Biochemist: How does a nanobody cover a greasy helical patch while satisfying the charges and backbone groups around it? The target is a helix-turn-helix transcriptional regulator from Cellvibrionaceae, possibly just one domain.

Target sequence: MNFIERIKELCRLEDLSREDFAEMCGMRYTRINNVLNSRGHIRIDELEQIGNAFPEYKHWIVFGVELPEAGQISPMTKHESGNSH

Starting nanobody: QVQLQESGGGLVQAGGSLRLSCATSTHIPDNYAMAWFRQAPGKEREFVAVLLWALGLTDYANSVKNRFTISRDNAKNTVYLQMNSLKPEDTAVYYCAAGSYEYSLRRASDYDNWGQGTQVTVSS

Predicted complex (target, then binder):
């Protein structure tokens, strides 16, 4: 699962529109839409903004793997258990 | 094409330490990851550690966690691998690799630039 696929899956599991996602990250909708449609490369400052908006997913967003010992999980892990806390 | 040169390998006793360096001939693009891989005789090249250059974010193979540390010096365009508590199983040729951030960063196929390698030998 590459970076774009990870962001799309995050939005699906968190029930976020691209507009909601962009707002949470402090990014413009048109920028998010272009990146997710493969019409531009993610910039490093944008990657940092996305990671900061989802701090428990940051490691997975960046590297595609979890680090549970540091509290870093994925949306799949969070929603697989039905976590309500 | 980014040119990568490893140095710092050698012979060390088990329990010892070494620091490997990987210097580049040019500025490293902000979206690059720099990684260390290793290859023992008769084995496949395996992931050791990765650093996402601009953000300084890191990840490690489970076999080296808490013993190895990847770091960078932006001014020198150099990445380092500090190897502590070395074991005979760490004996391998260590390769520096570079690639753009677009995919999983733990596979050799994720990287398109490679150094020549430096030998690390850990004696019992």
């Amino acid at each position: 699962m590459n970076f774009i696929e990870r962001i799309k899956e995050l939005c699906r599991l968190e029930d976020l529109s691209r507009e909601d996602f962009a707002e949470m990250c402090g990014m413009r909708y048109t920028r998010i839409n272009n990146v997710l449609n493969s019409r531009g490369h993610i910039r490093i400052d944008e990657l940092e903004q996305i990671g900061n908006a989802f701090p428990e997913y940051k490691h997975w967003i960046v590297f595609g793997v979890e680090l549970p010992e540091a509290g870093q999980i994925s949306p799949m892990t969070k929603h697989e258990s039905g976590n309500s806390h | 094409q980014v040119q990568l040169q490893e140095s710092g390998g050698g012979l060390v006793q088990a329990g010892g330490s070494l620091r490997l360096s990987c210097a580049t001939s040019t500025h490293i693009p902000d979206n690059y990851a720099m990684a260390w891989f290793r290859q023992a005789p008769g084995k496949e090249r395996e992931f050791v550690a990765v650093l996402l250059w601009a953000l300084g974010l890191t990840d490690y193979a489970n076999s080296v966690k808490n013993r190895f540390t990847i770091s960078r010096d932006n001014a020198k365009n150099t990445v380092y691998l500090q190897m502590n508590s070395l074991k005979p199983e760490d004996t391998a040729v260590y390769y520096c690799a570079a690639g753009s951030y677009e995919y999983s960063l733990r596979r050799a196929s994720d990287y398109d630039n490679w150094g020549q390698g430096t030998q690390v030998t850990v004696s019992s």

Structural biologist: The structures and binding effects are computed, not measured, and may be mistaken. Initially, CDR2 and CDR3 cover target Ile44, Leu47, Val62 and Phe63. Numbering is sequential along each chain, without an antibody scheme.

Biochemist: Take S100H+Y101I+E102D in CDR3. Ser100 has no steady partner, Tyr101 touches target Leu47 and hydrogen-bonds to the Val62 backbone, and Glu102 grazes target Phe3 and His41.

Structural biologist: This variant ranks better and becomes the parent sequence. His100 meets target His41, Ile101 rests against Ile42 and Leu47, and Asp102 hydrogen-bonds to His41 and the Phe3 and Ile42 backbones. Polar anchors flanking a hydrophobic contact probably help, though the edits share the credit.

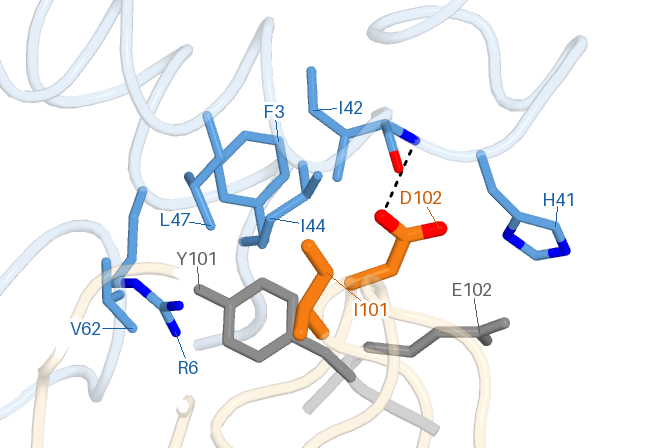
Y101I and E102D near target Phe3, His41, Ile42 and Leu47, with old side chains gray, new ones orange and target residues blue. These views use one predicted model apiece and draw its polar contacts as dashes; the text counts only contacts that most of the models share.

Biochemist: What about N31D+I101L+D102E, which alters those contacts and CDR1's Asn31, loosely touching target His41 and Ile42?

Structural biologist: Predicted affinity is about the same, so the parent sequence stays. Leu101 keeps its partners, Glu102 loses the target Ile42 backbone bond, and Asp31 replaces binder Asp30 against target Ile44. The changes may offset each other.

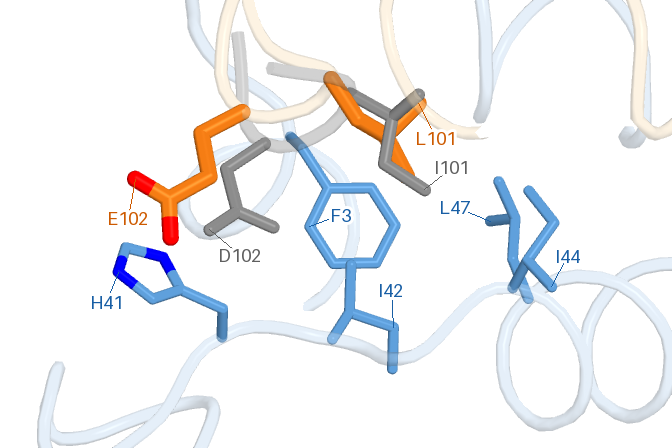
D102E and I101L beside target His41, Ile42 and Leu47.

Biochemist: And I101Y+S104N? Ile101 sits against target Ile42 and Leu47, while Ser104 skims the target's N-terminus.

Structural biologist: It ranks worse. Tyr101 adds target Ile44 and an Ile42 backbone bond, Asn104 stays peripheral, and binder Asp30 leaves Ile44. The ring may be too bulky, but the contacts don't settle it.

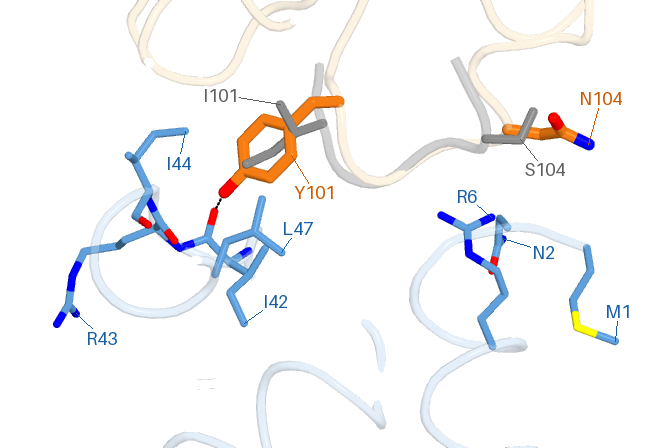
I101Y and S104N with target Asn2, Ile42, Ile44 and Leu47.

Biochemist: In CDR2, Ala54 touches target Ile44, and Asp59 hydrogen-bonds to target His59. What does A54N+D59L do?

Structural biologist: It is predicted to diminish binding. Asn54 retains target Ile44, and Leu59 touches His59, Phe63 and Val65. Losing aspartate's hydrogen bond may outweigh new backbone bonds elsewhere.

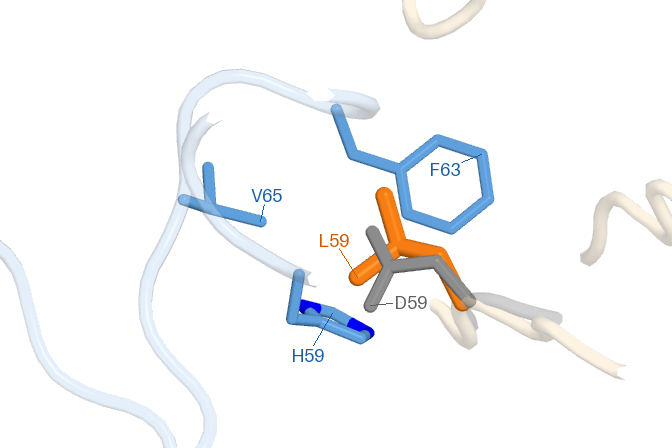
D59L beside target His59, Phe63 and Val65.

Biochemist: How does L52V+S104D fare? Leu52 contacts target Ile44, and Ser104 brushes target Met1, Asn2 and Arg6.

Structural biologist: Predicted affinity is higher, and both edits carry forward. Val52 lies against target Phe63, and binder Tyr103 gains target His41. Asp104 makes little contact, though its charge might suit the target's N-terminus.

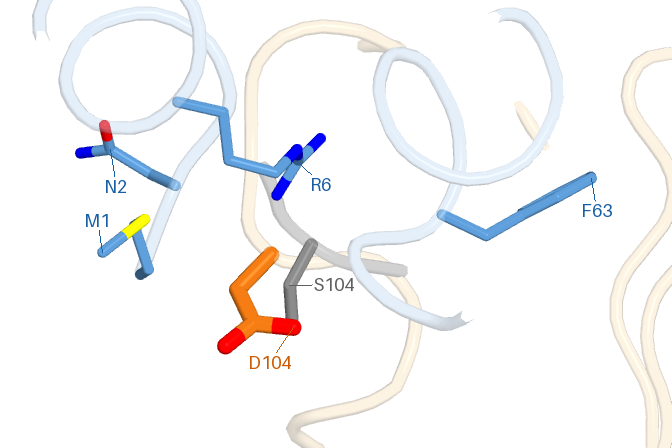
S104D near target Met1, Asn2 and Arg6.

Biochemist: Consider A54V+L105I, where Ala54 meets target Ile44 and Leu105 meets target Phe63.

Structural biologist: The predicted effect is neutral, and neither edit is kept. Both positions hold their partners, suggesting room for modest aliphatic changes.

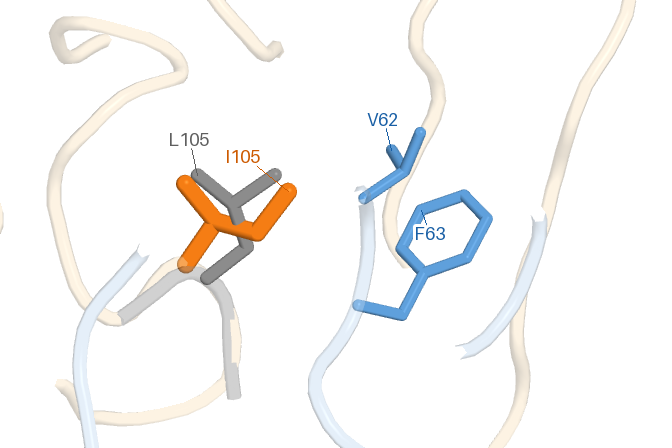
L105I next to target Val62 and Phe63.

Biochemist: What of L57D+Y103R? Leu57 covers target Val62 and Phe63, and Tyr103 leans on target His41.

Structural biologist: This is expected to be a stronger binder and becomes the parent sequence. Asp57 forms a salt bridge with target Lys58 while still touching Phe63, whereas Arg103 makes only glancing contacts. The charge pair is the likeliest explanation, although it isn't isolated.

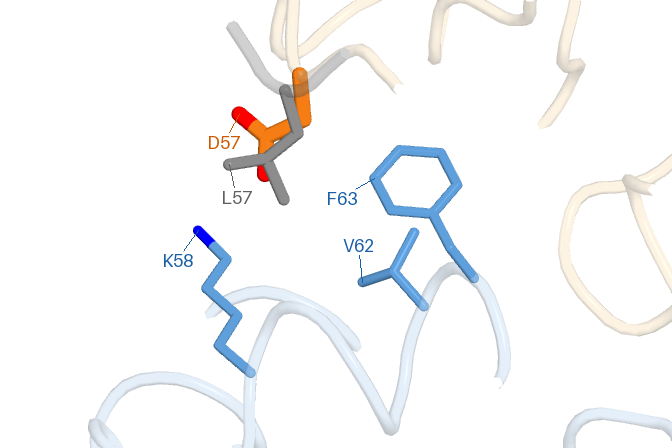
L57D with target Lys58, Val62 and Phe63.

Biochemist: Then D57I+L105F, changing that bridging aspartate and the leucine against target Phe63?

Structural biologist: It ranks far worse. Both new side chains touch target Val62 and Phe63, but the salt bridge disappears, as do bonds from binder Asn31 and Asp102 to the target Ile42 backbone. Extra hydrophobic contact apparently cannot replace these polar links.

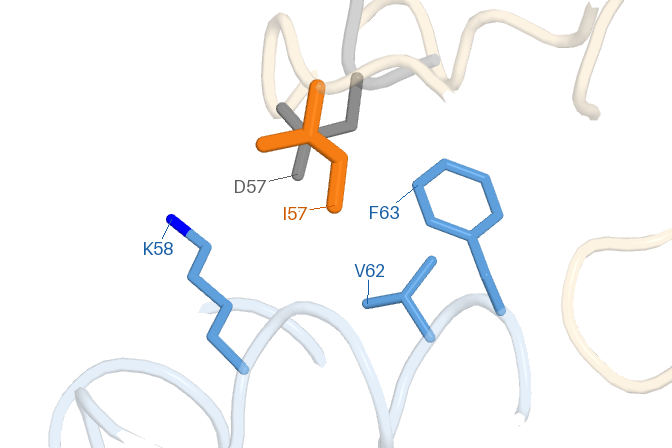
D57I beside target Lys58, Val62 and Phe63.

Biochemist: And D57Q+R103H+R106K? Asp57 pairs with target Lys58, Arg103 is peripheral, and Arg106 rests on target Val65.

Structural biologist: Predicted affinity is much lower. Gln57 keeps target Phe63 without the bridge, His103 remains peripheral, and Lys106 scarcely reaches Val65. That again suggests charge matters at 57, though the other edits may contribute.

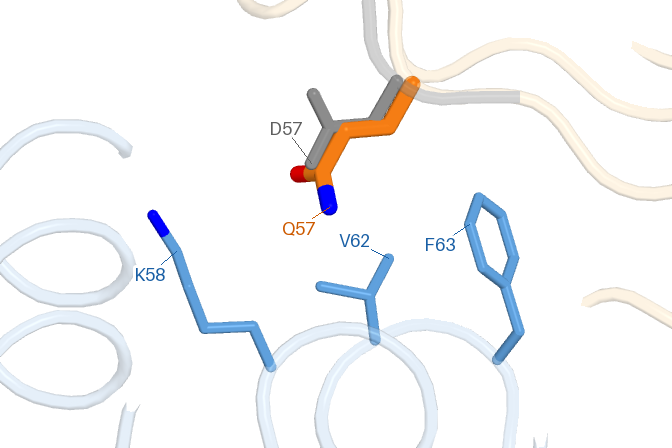
D57Q near target Lys58 and Phe63.

Biochemist: His100 now hydrogen-bonds to target His41, which Arg103 only brushes. What happens with H100D+R103N?

Structural biologist: The predicted effect is negative. Asp100 touches target His41 without that bond, and Asn103 stays loose. Binder Asn31 and Asp102 also release the target Ile42 backbone, so a disturbed polar network may be responsible.

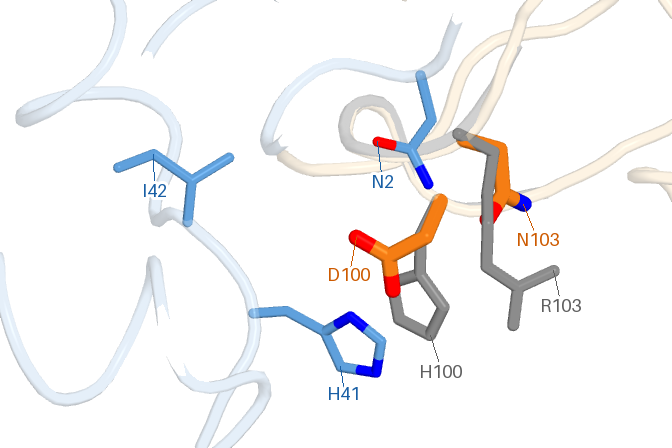
R103N and H100D with target Asn2, His41 and Ile42.

Biochemist: How about V52L+R103G, with Val52 against target Phe63 and Arg103 at the rim?

Structural biologist: It ranks level with the parent sequence, which stays. Leu52 reaches target Val62 as well as Phe63, and Gly103 hardly engages. The arginine side chain seems dispensable in this combination.

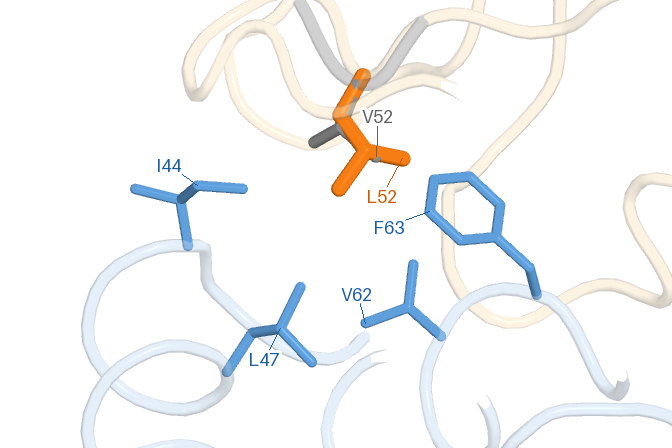
V52L among target Ile44, Val62 and Phe63.

Biochemist: And T58P+I101V? Thr58 grazes target His59 and Phe63, while Ile101 contacts target Ile42 and Leu47.

Structural biologist: Predicted binding is essentially unchanged, so neither carries forward. Pro58 remains marginal, and Val101 keeps target Leu47, which may be enough.

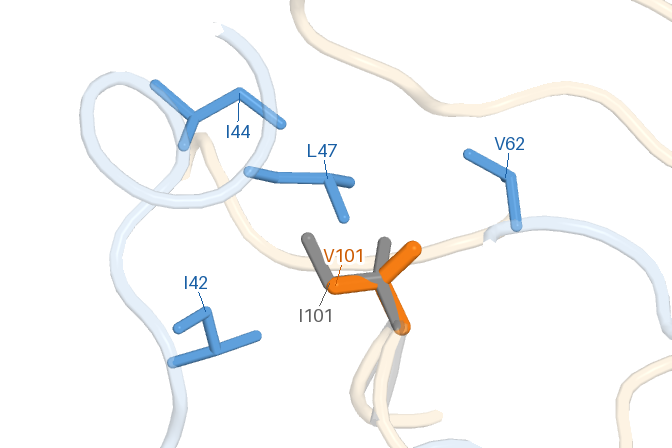
I101V near target Ile42 and Leu47.

Biochemist: In CDR1, Asp30 touches target Ile44 and Asn31 hydrogen-bonds to the target Ile42 backbone. What does D30T+N31M do?

Structural biologist: It is expected to be a much weaker binder. Thr30 largely leaves target Ile44, and Met31 spreads over Ile42, Arg43 and Ile44 without the backbone bond. Binder His100, Ile101 and Asp102 lose interactions too, suggesting that CDR1 helps seat CDR3.

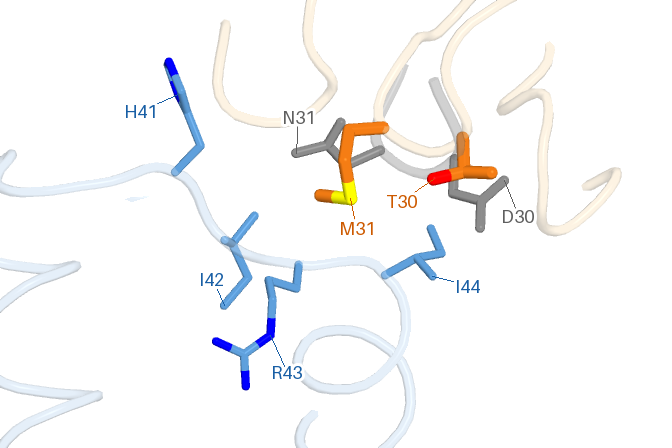
N31M and D30T beside target Ile42, Arg43 and Ile44.

Biochemist: What about V52A+T58S? Val52 contacts target Phe63, which Thr58 only skims.

Structural biologist: The ranking hardly moves, and the parent sequence stands. Ala52 still reaches target Phe63 and Ser58 stays marginal, so size appears flexible here.

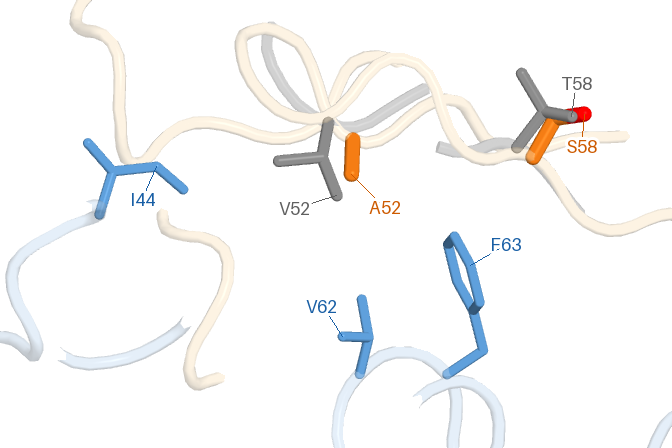
V52A and T58S with target Val62 and Phe63.

Biochemist: And N31F+R103E, replacing the asparagine bonded to target Ile42 and the rim arginine?

Structural biologist: Predicted affinity is lower. Phe31 finds no steady partner, Glu103 stays loose, and binder Asp102 also loses its target Ile42 bond. Leaving that backbone unpaired is a plausible cost, as is the charge reversal.

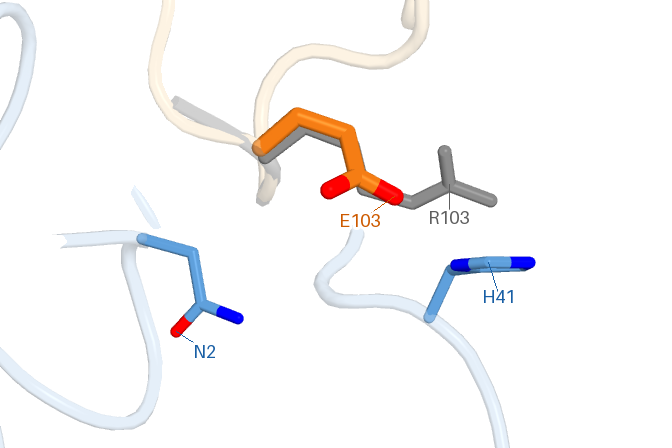
R103E near target Asn2 and His41.

Biochemist: Consider H100D+I101V+L105F. His100 bonds to target His41, Ile101 meets target Ile42 and Leu47, and Leu105 meets target Phe63.

Structural biologist: The predicted effect is strongly negative. Asp100 still bonds to target His41 and Phe105 adds Val62, but Val101 nearly loses Leu47, and the Ile42 backbone bonds vanish. Since valine is tolerated in another variant, Asp100 or the bulky Phe105 may be displacing the loop.

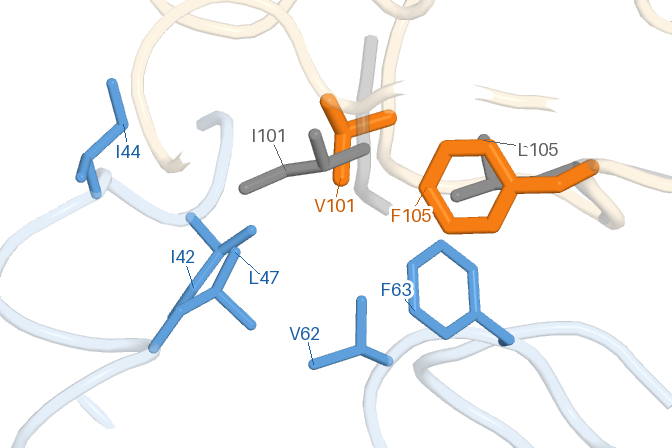
I101V and L105F among target Ile42, Leu47, Val62 and Phe63.

Biochemist: How does R103T+D104Y compare? Arg103 brushes target Asn2, and Asp104 now rests against it.

Structural biologist: It ranks worse. Thr103 stays peripheral and Tyr104 keeps target Asn2, so the contacts don't explain the drop.

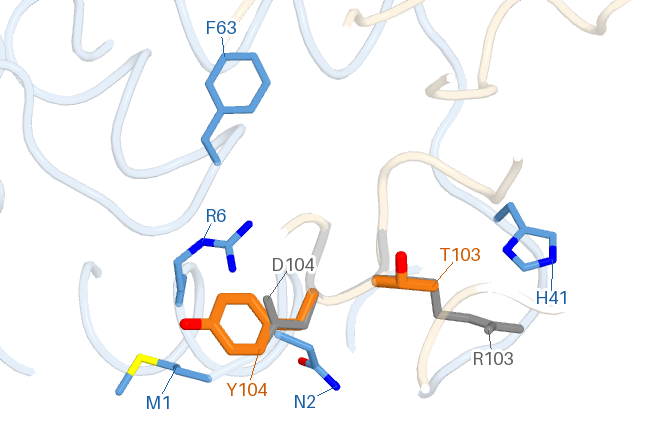
D104Y and R103T near target Met1, Asn2 and Arg6.

Biochemist: And D102E+R103Y+L105H? Asp102 bonds to target His41 and the Ile42 backbone, Arg103 is peripheral, and Leu105 touches target Phe63.

Structural biologist: It is predicted to diminish binding sharply. Glu102 bonds to target His41 and the Phe3 backbone but loses Ile42, Tyr103 stays loose, and His105 adds a target Val62 backbone bond. Glutamate is tolerated in another variant, so a polar ring against Phe63 may be the larger problem.

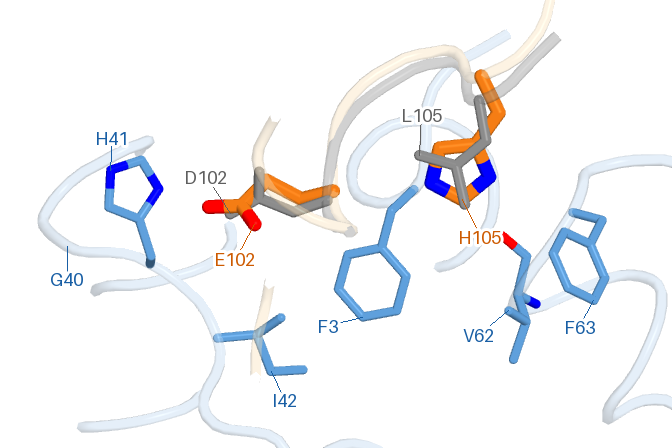
D102E and L105H with target His41, Ile42, Val62 and Phe63.

Biochemist: Which design comes out best overall?

Structural biologist: The one carrying L52V+L57D+S100H+Y101I+E102D+Y103R+S104D. It ranks far better than the start, and its interface is predicted with confidence.

Final nanobody: QVQLQESGGGLVQAGGSLRLSCATSTHIPDNYAMAWFRQAPGKEREFVAVLVWALGDTDYANSVKNRFTISRDNAKNTVYLQMNSLKPEDTAVYYCAAGHIDRDLRRASDYDNWGQGTQVTVSS

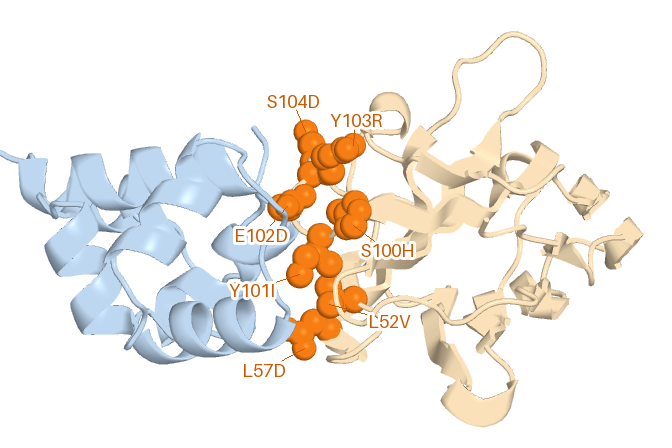
The final complex, with the target pale blue, the binder pale orange and side chains that differ from the start as orange spheres.

Biochemist: So what does this target want from a binder?

Structural biologist: The predictions favor aliphatic contacts framed by matched polar groups. On the binder, that means isoleucine or a similar residue at 101 against target Leu47, leucine or isoleucine at 105, and an aliphatic residue at 52, those two against target Phe63. Around them, they favor Asp57 for target Lys58, Asp59 for target His59, His100 for target His41, and Asn31 and Asp102 for the target Ile42 backbone.

Because the edits come in groups, individual roles remain inferences. Still, the predictions argue against removing the acid at 57 or 59, placing rings at 101 or 105, or putting a large hydrophobic side chain at 31.